# Side-chain choices in a minibinder against oxidized purine nucleoside triphosphate hydrolase

A charged, water-exposed surface poses a difficult chemical problem. A binder that covers it strips water from polar groups and must repay that cost with hydrogen bonds, salt bridges or nonpolar packing. The site on oxidized purine nucleoside triphosphate hydrolase was such a surface, made of a helix and nearby loops, rich in glutamate but also bearing arginines.

The target sequence was: MFTRKLLTLVLVVQPGRVLLGMKKRGFGAGKWNGFGGKVQSGETIEQAARRELLEESGLTVDTLHKIGNITFEFVGEMELMDVHIFRADAYTGEPTESEEMRPRWFDVDKIPFGEMWADDVLWFPLMLQKRKFLGYFKFQGHNVIVEHKLDEVQDL

The starting minibinder, 91 residues long, was: MTEAERQAEIVRIYAKQVVILKQLVALAKEVNSLDRYESVLDKAQRLVARINEYLAEASPSAVSYIEGLKSSKEKIEGRIAELKGYVAALQ

Predicted complex (target, then binder):
């Protein structure tokens, strides 16, 4: 019986560039990612997205745009990760390093996909074009995609 | 990087964390649940613990560094007291 864990991911995008964070410690350390984490008890998904962005980057935003939803399965694990992905095109504050994340802007033609989770290269092009998507990725371990589906959609 | 530059960076980081913590408290108030307040409280307490480690290692002659860290600590302690009040009000 699968259980489902709700998570958020926020990509802050400006003309020609995207903000990513280097995970400094723990699982995923050494990879660049967007900002996000678990939806906690008593939060809406959007509240969690705003909170995680603030905790990890120091930024606040007025508008979050739903851009995608990806389900992750890991072979041998009974927990599905239900990741809700948002794009923000405006923000307040300045990117701020924390104990967990070191934010950095990347030109869109220099996104370090080789230092990111393997699925990102598949859906970042859609996100950068403001195209909405639904995805499913099945991982064997944490580095190998053994099955996936990715569909552009009109509504989330 | 010189030690003075490292110390200045640490002070700047914690000054920014004070601002972030204020904003996290505001978001927790929007949810207004024990879980959210306790989560922010734990973060604030960890920030103070880390500042205390830096203060314990600091040379007494690093006056600006010590004063900067103490200023941030005091502000975070104010938020800790505020959060404990919210927790108490919900119990």
């Amino acid at each position: 019986m699968f259980t489902r864990k709700l998570l958020t991911l926020v990509l802050v995008v400006q003309p020609g560039r995207v903000l990513l964070g280097m995970k400094k410690r723990g699982f995923g350390a050494g990879k660049w990612n967007g900002f996000g984490g678990k939806v906690q008890s008593g939060e809406t998904i959007e509240q969690a997205a705003r909170r995680e962005l603030l905790e990890e980057s120091g930024l606040t935003v007025d508008t979050l745009h739903k851009i995608g939803n990806i389900t992750f399965e890991f072979v041998g694990e009974m927990e599905l990760m239900d990741v809700h992905i948002f794009r923000a095109d405006a923000y307040t504050g300045e990117p701020t390093e924390s104990e967990e994340m070191r934010p950095r802007w990347f030109d869109v033609d220099k996104i370090p996909f080789g230092e990111m989770w393997a699925d990102d290269v598949l859906w970042f092009p859609l996100m950068l074009q403001k195209r909405k998507f639904l995805g499913y990725f099945k991982f064997q371990g944490h580095n190998v995609i053994v099955e996936h589906k990715l569909d552009e959609v009109q509504d989330l | 990087m010189t030690e003075a530059e490292r110390q200045a960076e640490i002070v700047r980081i914690y000054a920014k964390q004070v601002v972030i913590l204020k904003q996290l408290v505001a978001l927790a108030k929007e949810v207004n649940s024990l879980d959210r307040y306790e989560s922010v409280l734990d973060k604030a307490q960890r920030l103070v613990a880390r500042i205390n480690e830096y203060l314990a290692e600091a040379s007494p002659s690093a006056v600006s560094y010590i004063e900067g860290l103490k200023s941030s600590k005091e502000k975070i302690e104010g938020r800790i007291a505020e959060l404990k009040g919210y927790v108490a009000a919900l119990q």

Structures and outcomes alike were computed rather than measured, with each effect based on how a structure prediction model scored the interface. Each mutant carried one substitution in the binder and was compared with the baseline, the best design up to that point.

## 1. Arg36→Gln

Arg36→Gln, in the binder's second helix, ranked far worse than the starting design. The arginine had hydrogen-bonded to target Gln40 and lain against both Gln40 and Glu43. With glutamine, the binder could not be placed with confidence. A shorter, neutral amide may have been unable to reproduce arginine's interactions with this loop, and Arg36 was kept.

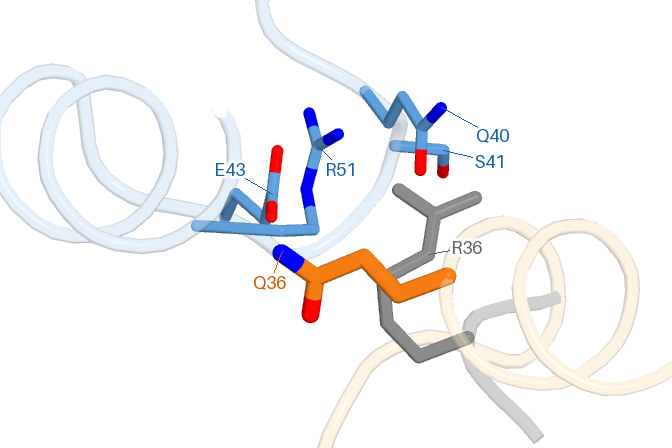
Arg36→Gln is laid onto the baseline pose near target Gln40, Ser41, Glu43 and Arg51, with the old side chain gray, the new one orange and target residues blue. Dashes in these pictures mark polar contacts in a single prediction; some don't hold up in repeat predictions, and the text doesn't count them.

## 2. Gln23→Ile

Predicted binding was reduced by Gln23→Ile, in the first helix. Both side chains rested on target Leu54, but packing was lost elsewhere: binder Ile20, Leu27 and Val31 parted from target Thr96, Arg51 and Gly42, respectively. Isoleucine branches close to the backbone, and that bulk may have altered how the helix sat. The baseline stood.

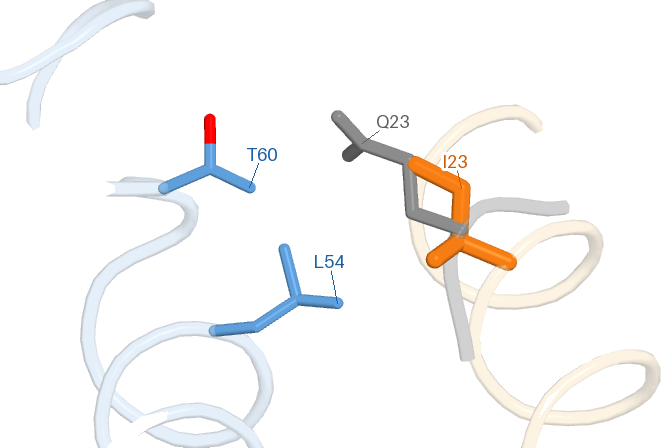
Gln23→Ile is shown beside target Leu54 and Thr60.

## 3. Arg36→Phe

The Arg36→Phe mutant ranked about level with the baseline and was not adopted. The ring gave up arginine's contacts with target Gln40 and Glu43 and leaned on target Arg51 instead, while binder Val31 left target Gly42.

New polar contacts appeared along the second helix. Binder Asp35 hydrogen-bonded to the backbone of target Ser41, binder Ser39 hydrogen-bonded to target Glu55, and binder Arg46 formed a salt bridge with target Glu99. Gains and losses apparently balanced, suggesting that position 36 could do without a positive charge.

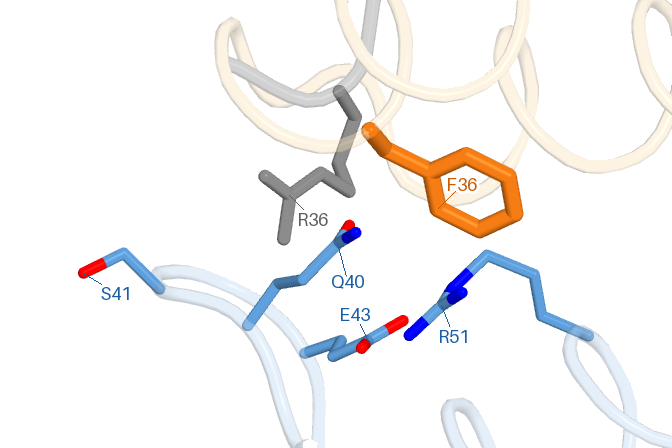
Arg36→Phe appears among target Gln40, Ser41, Glu43 and Arg51.

## 4. Gln23→Arg

With Gln23→Arg, predicted binding was essentially unchanged. Arginine lay against target Leu54 as glutamine had. Unlike isoleucine, both begin with an unbranched run of methylene groups, so the shape of the stem plausibly mattered more than the charge at the tip. Glutamine remained in the baseline.

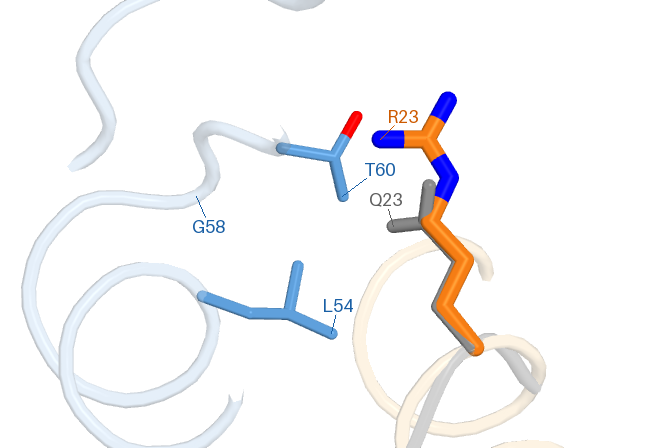
Gln23→Arg is drawn with target Leu54, Gly58 and Thr60.

## 5. Arg36→His

Arg36→His greatly reduced predicted binding and was discarded. No reliable arrangement of the complex emerged. Histidine is shorter than arginine, mostly uncharged at neutral pH and more polar than phenylalanine. It may therefore have offered neither arginine's reach toward target Gln40 and Glu43 nor a good nonpolar substitute.

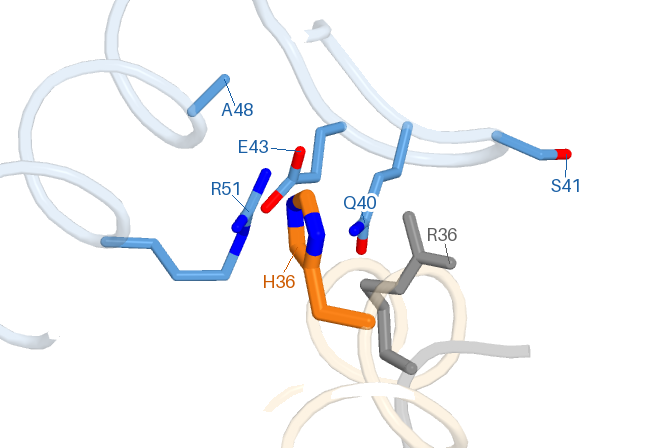
Arg36→His is overlaid on the baseline pose near target Gln40, Ser41, Glu43, Ala48 and Arg51.

## 6. Ile20→Ala

The first-helix mutant Ile20→Ala ranked far below the baseline. Isoleucine had touched target Leu54, Gly58 and Thr96, spanning the helix and two loop segments, and without it the binder's position became uncertain. Alanine's lone methyl group probably could not fill that space, which pointed to Ile20 as a hydrophobic anchor. It was retained.

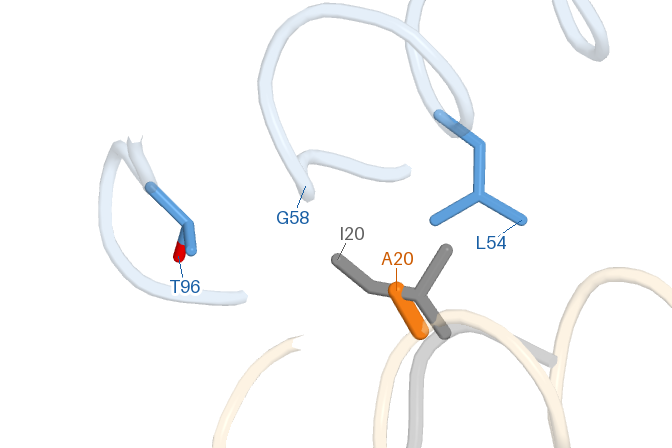
Ile20→Ala is shown against target Leu54, Gly58 and Thr96.

## 7. Leu27→Met

Leu27→Met improved predicted binding, and this mutant became the baseline. From the first helix, leucine had contacted target Arg51 and Leu54. Methionine kept both and also reached target Arg50. Although arginine ends in a charged group, its stem offers nonpolar surface, and the longer, flexible methionine probably followed that surface better than a forked leucine could.

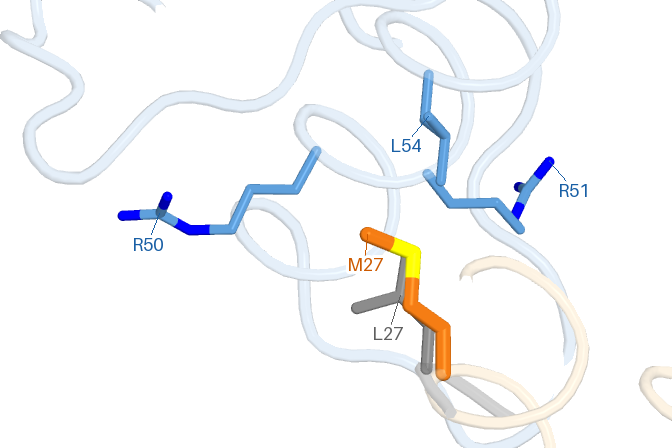
Leu27→Met appears beside target Arg50, Arg51 and Leu54.

## 8. Leu24→Arg

Against the Met27 baseline, Leu24→Arg ranked far worse. Leucine, on the first helix, had rested on target Leu54 and Glu55. Arginine preserved those contacts and added a salt bridge to Glu55, while binder Gln23 reached target Thr60.

However, binder Gln17 lost its hydrogen bond to the backbone of target Glu97, and binder Val31 and Arg36 lost their packing against target Gly42 and Glu43, respectively. The new ion pair apparently did not repay the cost of fitting a long, charged group into the middle of the interface. Leucine stayed.

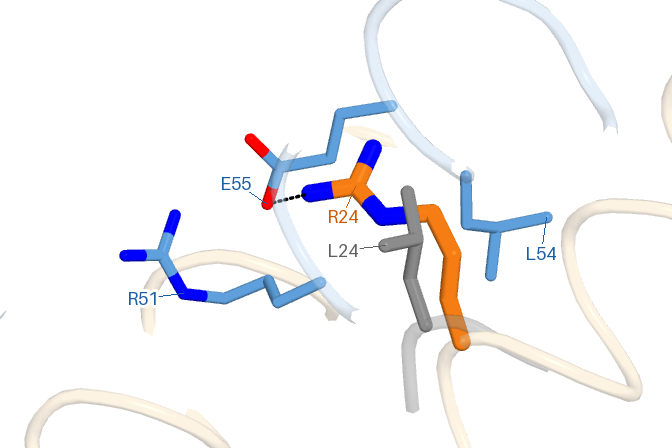
Leu24→Arg is drawn with target Arg51, Leu54 and Glu55.

## 9. Met27→Trp

Predicted binding fell with Met27→Trp, so methionine was kept. Tryptophan touched the same target residues: Arg50, Arg51 and Leu54. On the second helix, binder Lys43 gained packing against target Glu55, but binder Arg36 lost packing against target Arg51, and binder Arg46 lost the salt bridge to target Glu99 present in this baseline. The large, rigid indole may have kept its own partners at the price of displacing the neighboring helix.

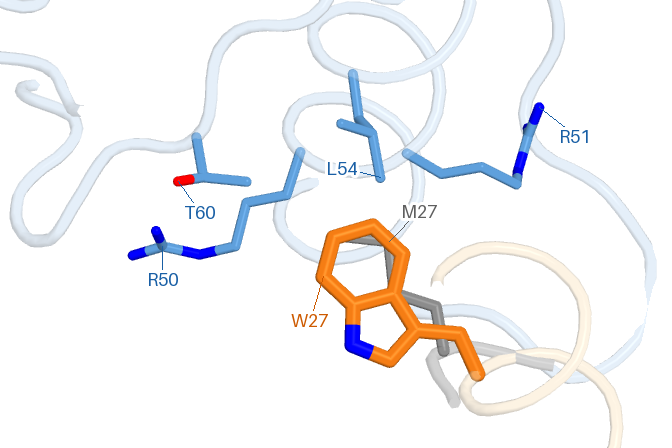
Met27→Trp is shown near target Arg50, Arg51, Leu54 and Thr60.

## 10. Arg46→His

Arg46→His, in the second helix, ranked worse and was set aside. Arginine had packed against target Glu99 and formed a salt bridge with it, despite lying near the like charge of target Arg25. Histidine only grazed Glu99. The binder's own Arg50 took up a salt bridge with that glutamate, and binder Lys43 settled against target Glu55, but these gains seemingly fell short of replacing the longer, charged side chain.

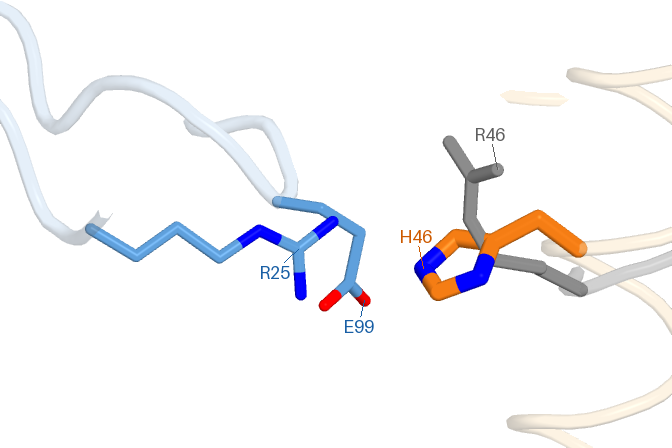
Arg46→His appears with target Arg25 and Glu99.

## 11. Arg36→Glu

A large drop in predicted binding followed Arg36→Glu. In this baseline, arginine hydrogen-bonded to target Gln40, formed a salt bridge with target Glu43, and packed against both as well as the like-charged target Arg51. The mutant yielded no dependable complex. Repulsion between the new carboxylate and Glu43 was a reasonable explanation, though only a partial one, since glutamine and histidine had also fared badly. Arg36 stayed in place.

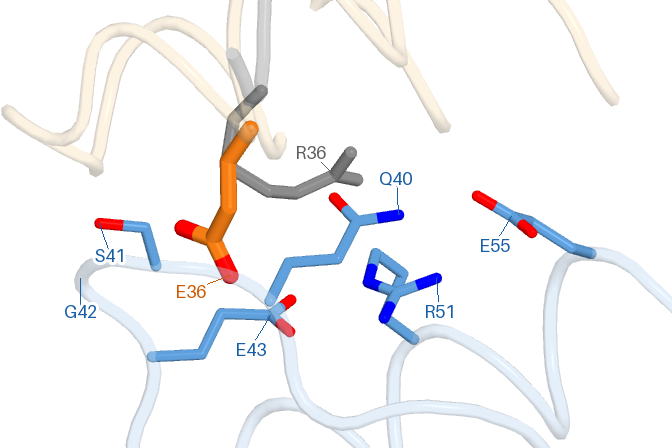
Arg36→Glu is laid onto the baseline pose among target Gln40, Ser41, Gly42, Glu43, Arg51 and Glu55.

## 12. Leu24→Trp

The Leu24→Trp mutant ranked far worse and was not carried forward. Leucine had fitted against target Leu54 and Glu55, whereas tryptophan left the binder without a well-defined placement. Together with the arginine result, this suggested limited room at position 24, whether the larger side chain was charged or aromatic.

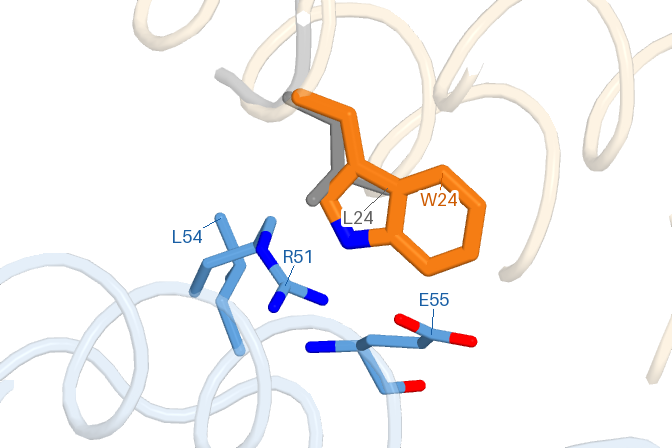
Leu24→Trp is shown beside target Arg51, Leu54 and Glu55.

## 13. Lys43→Glu

Lys43→Glu, in the binder's second helix, sharply reduced predicted binding. Lysine had made only glancing contact with target Glu55, yet the mutant could not be positioned reliably. So slight a contact did not explain so large an effect. Charges act beyond touching distance, however, and a carboxylate facing Glu55 may have turned attraction into repulsion. Lysine was retained.

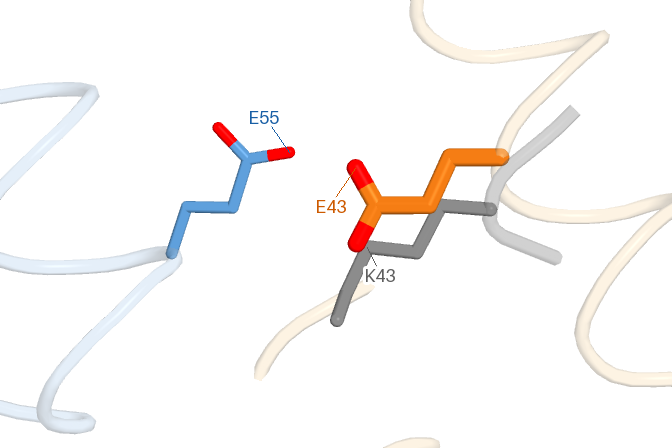
Binder Lys43→Glu is drawn with target Glu55.

## 14. Arg36→Lys

Arg36→Lys ranked far below the baseline and was rejected. The positive charge was conserved, but the prediction settled on no convincing complex. Arginine's flat guanidinium group can donate hydrogen bonds across a broad edge, and lysine's compact ammonium group may have been unable to engage target Gln40 and Glu43 together. Charge alone was evidently insufficient here.

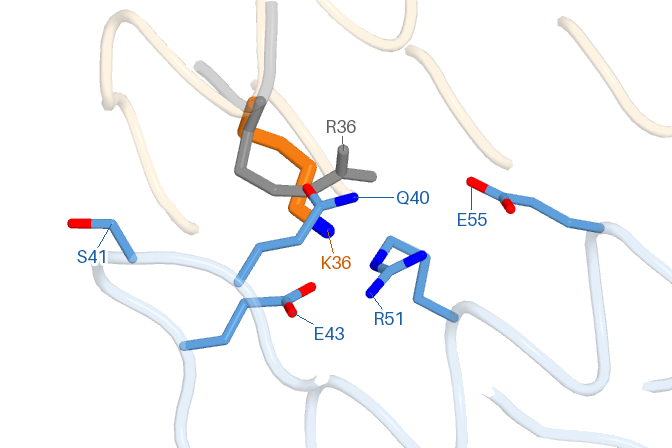
Arg36→Lys is overlaid on the baseline pose near target Gln40, Ser41, Glu43, Arg51 and Glu55.

## 15. Leu24→Ser

With Leu24→Ser, predicted binding was reduced, and the baseline stood. Where leucine had covered target Leu54 and Glu55, serine merely brushed Leu54. The salt bridge to target Glu99 also passed from binder Arg46 to binder Arg50. A small, polar side chain probably left the space underfilled, which cost less than either of the oversized replacements had.

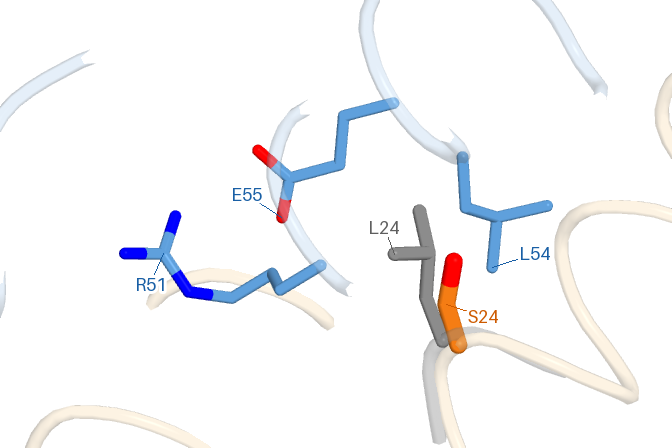
Leu24→Ser appears near target Arg51, Leu54 and Glu55.

## 16. Glu9→Arg

Glu9→Arg, early in the first helix, ranked better and joined Met27 in the baseline. Glutamate had made no persistent contact with the target. Arginine formed a salt bridge with target Glu97, although it also approached the positive charges of target Lys24 and Arg102. Nearby, binder Ile13 gained packing against target Glu97 and Ser98, and binder Tyr14 against target Glu99.

In exchange, binder Gln17 lost its hydrogen bond to the backbone of target Glu97, and binder Met27 and Val31 parted from target Leu54 and Gly42, respectively. The charge reversal appeared to draw this end of the helix toward the acidic loop, outweighing those losses.

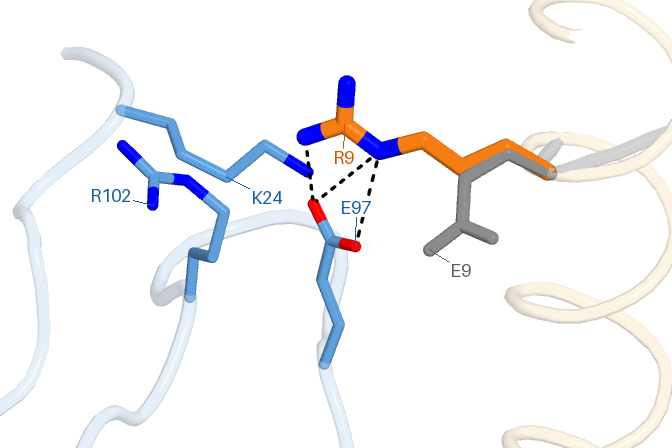
Glu9→Arg is shown with the old binder laid onto the new pose, near target Lys24, Glu97 and Arg102.

## 17. Arg36→Val

Predicted binding improved with Arg36→Val, and the substitution was kept. In the Arg9 baseline, Arg36 had hydrogen-bonded to target Gln40 and the backbone of Ser41 and formed a salt bridge with target Glu43, but it also sat near the positive target Arg51. Valine simply nestled against Gln40 and Glu43.

Binder Gln17 recovered its hydrogen bond to the backbone of target Glu97, and binder Met27 again contacted target Arg50 and Leu54. Binder Arg9 no longer lay close to target Arg102, while binder Ile13 and Tyr14 lost packing against target Ser98 and Glu99, respectively. A compact nonpolar group may have relieved repulsion and let the first helix reseat, without the cost of dehydrating a poorly paired polar group. Valine was tested only in this background, so its benefit may have depended on the earlier substitutions.

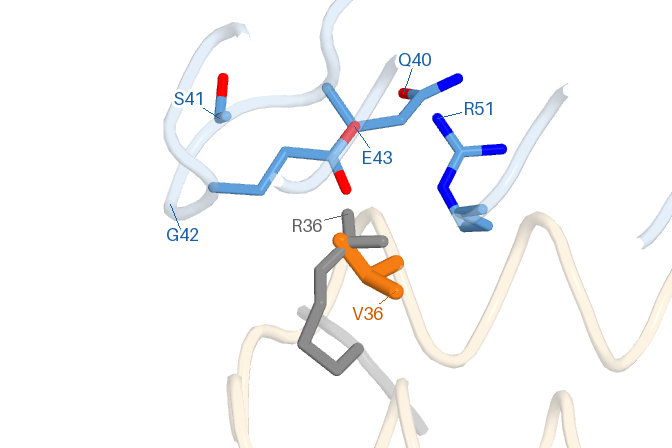
Arg36→Val is drawn among target Gln40, Ser41, Gly42, Glu43 and Arg51.

## The final design

The best design combined Glu9→Arg + Leu27→Met + Arg36→Val. It ranked far better than the start, and its interface was predicted with confidence.

Its sequence was: MTEAERQARIVRIYAKQVVILKQLVAMAKEVNSLDVYESVLDKAQRLVARINEYLAEASPSAVSYIEGLKSSKEKIEGRIAELKGYVAALQ

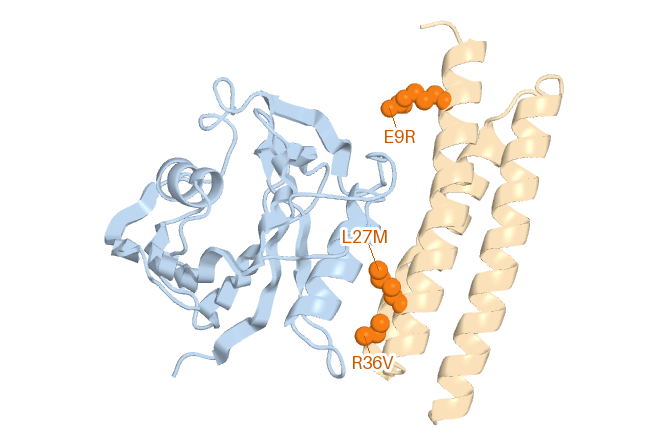
The whole final complex is shown with the target pale blue, the binder pale orange and the side chains that differ from the start as orange spheres.

## What the target asked of a binder

The predictions favored a closely fitted nonpolar strip on the binder's first helix, centered on target Leu54. Position 20 called for the bulk of isoleucine over alanine, position 24 for a medium-sized leucine, and position 27 for a flexible methionine lying along target Arg50 and Arg51. Position 23 accepted the unbranched stem of either glutamine or arginine.

Around that strip, the predictions favored positive side chains facing the target's glutamates: binder Arg9 for Glu97, Lys43 for Glu55 and Arg46 near Glu99, although binder Arg50 held the Glu99 salt bridge in the final model. Binder Tyr14, Gln17, Ser33 and Asp35 added hydrogen bonds to the target's loops, but their importance was not tested. At position 36, between target Glu43 and Arg51, valine ranked above arginine, and phenylalanine had matched arginine in the starting design.

The predictions disfavored alanine at binder position 20, branching near the backbone at 23, oversized or small polar residues at 24, tryptophan at 27, glutamate at 43, histidine at 46, and every polar replacement tried at 36. An added salt bridge did not ensure better predicted binding, and each side chain had to be judged by its effect on the whole interface.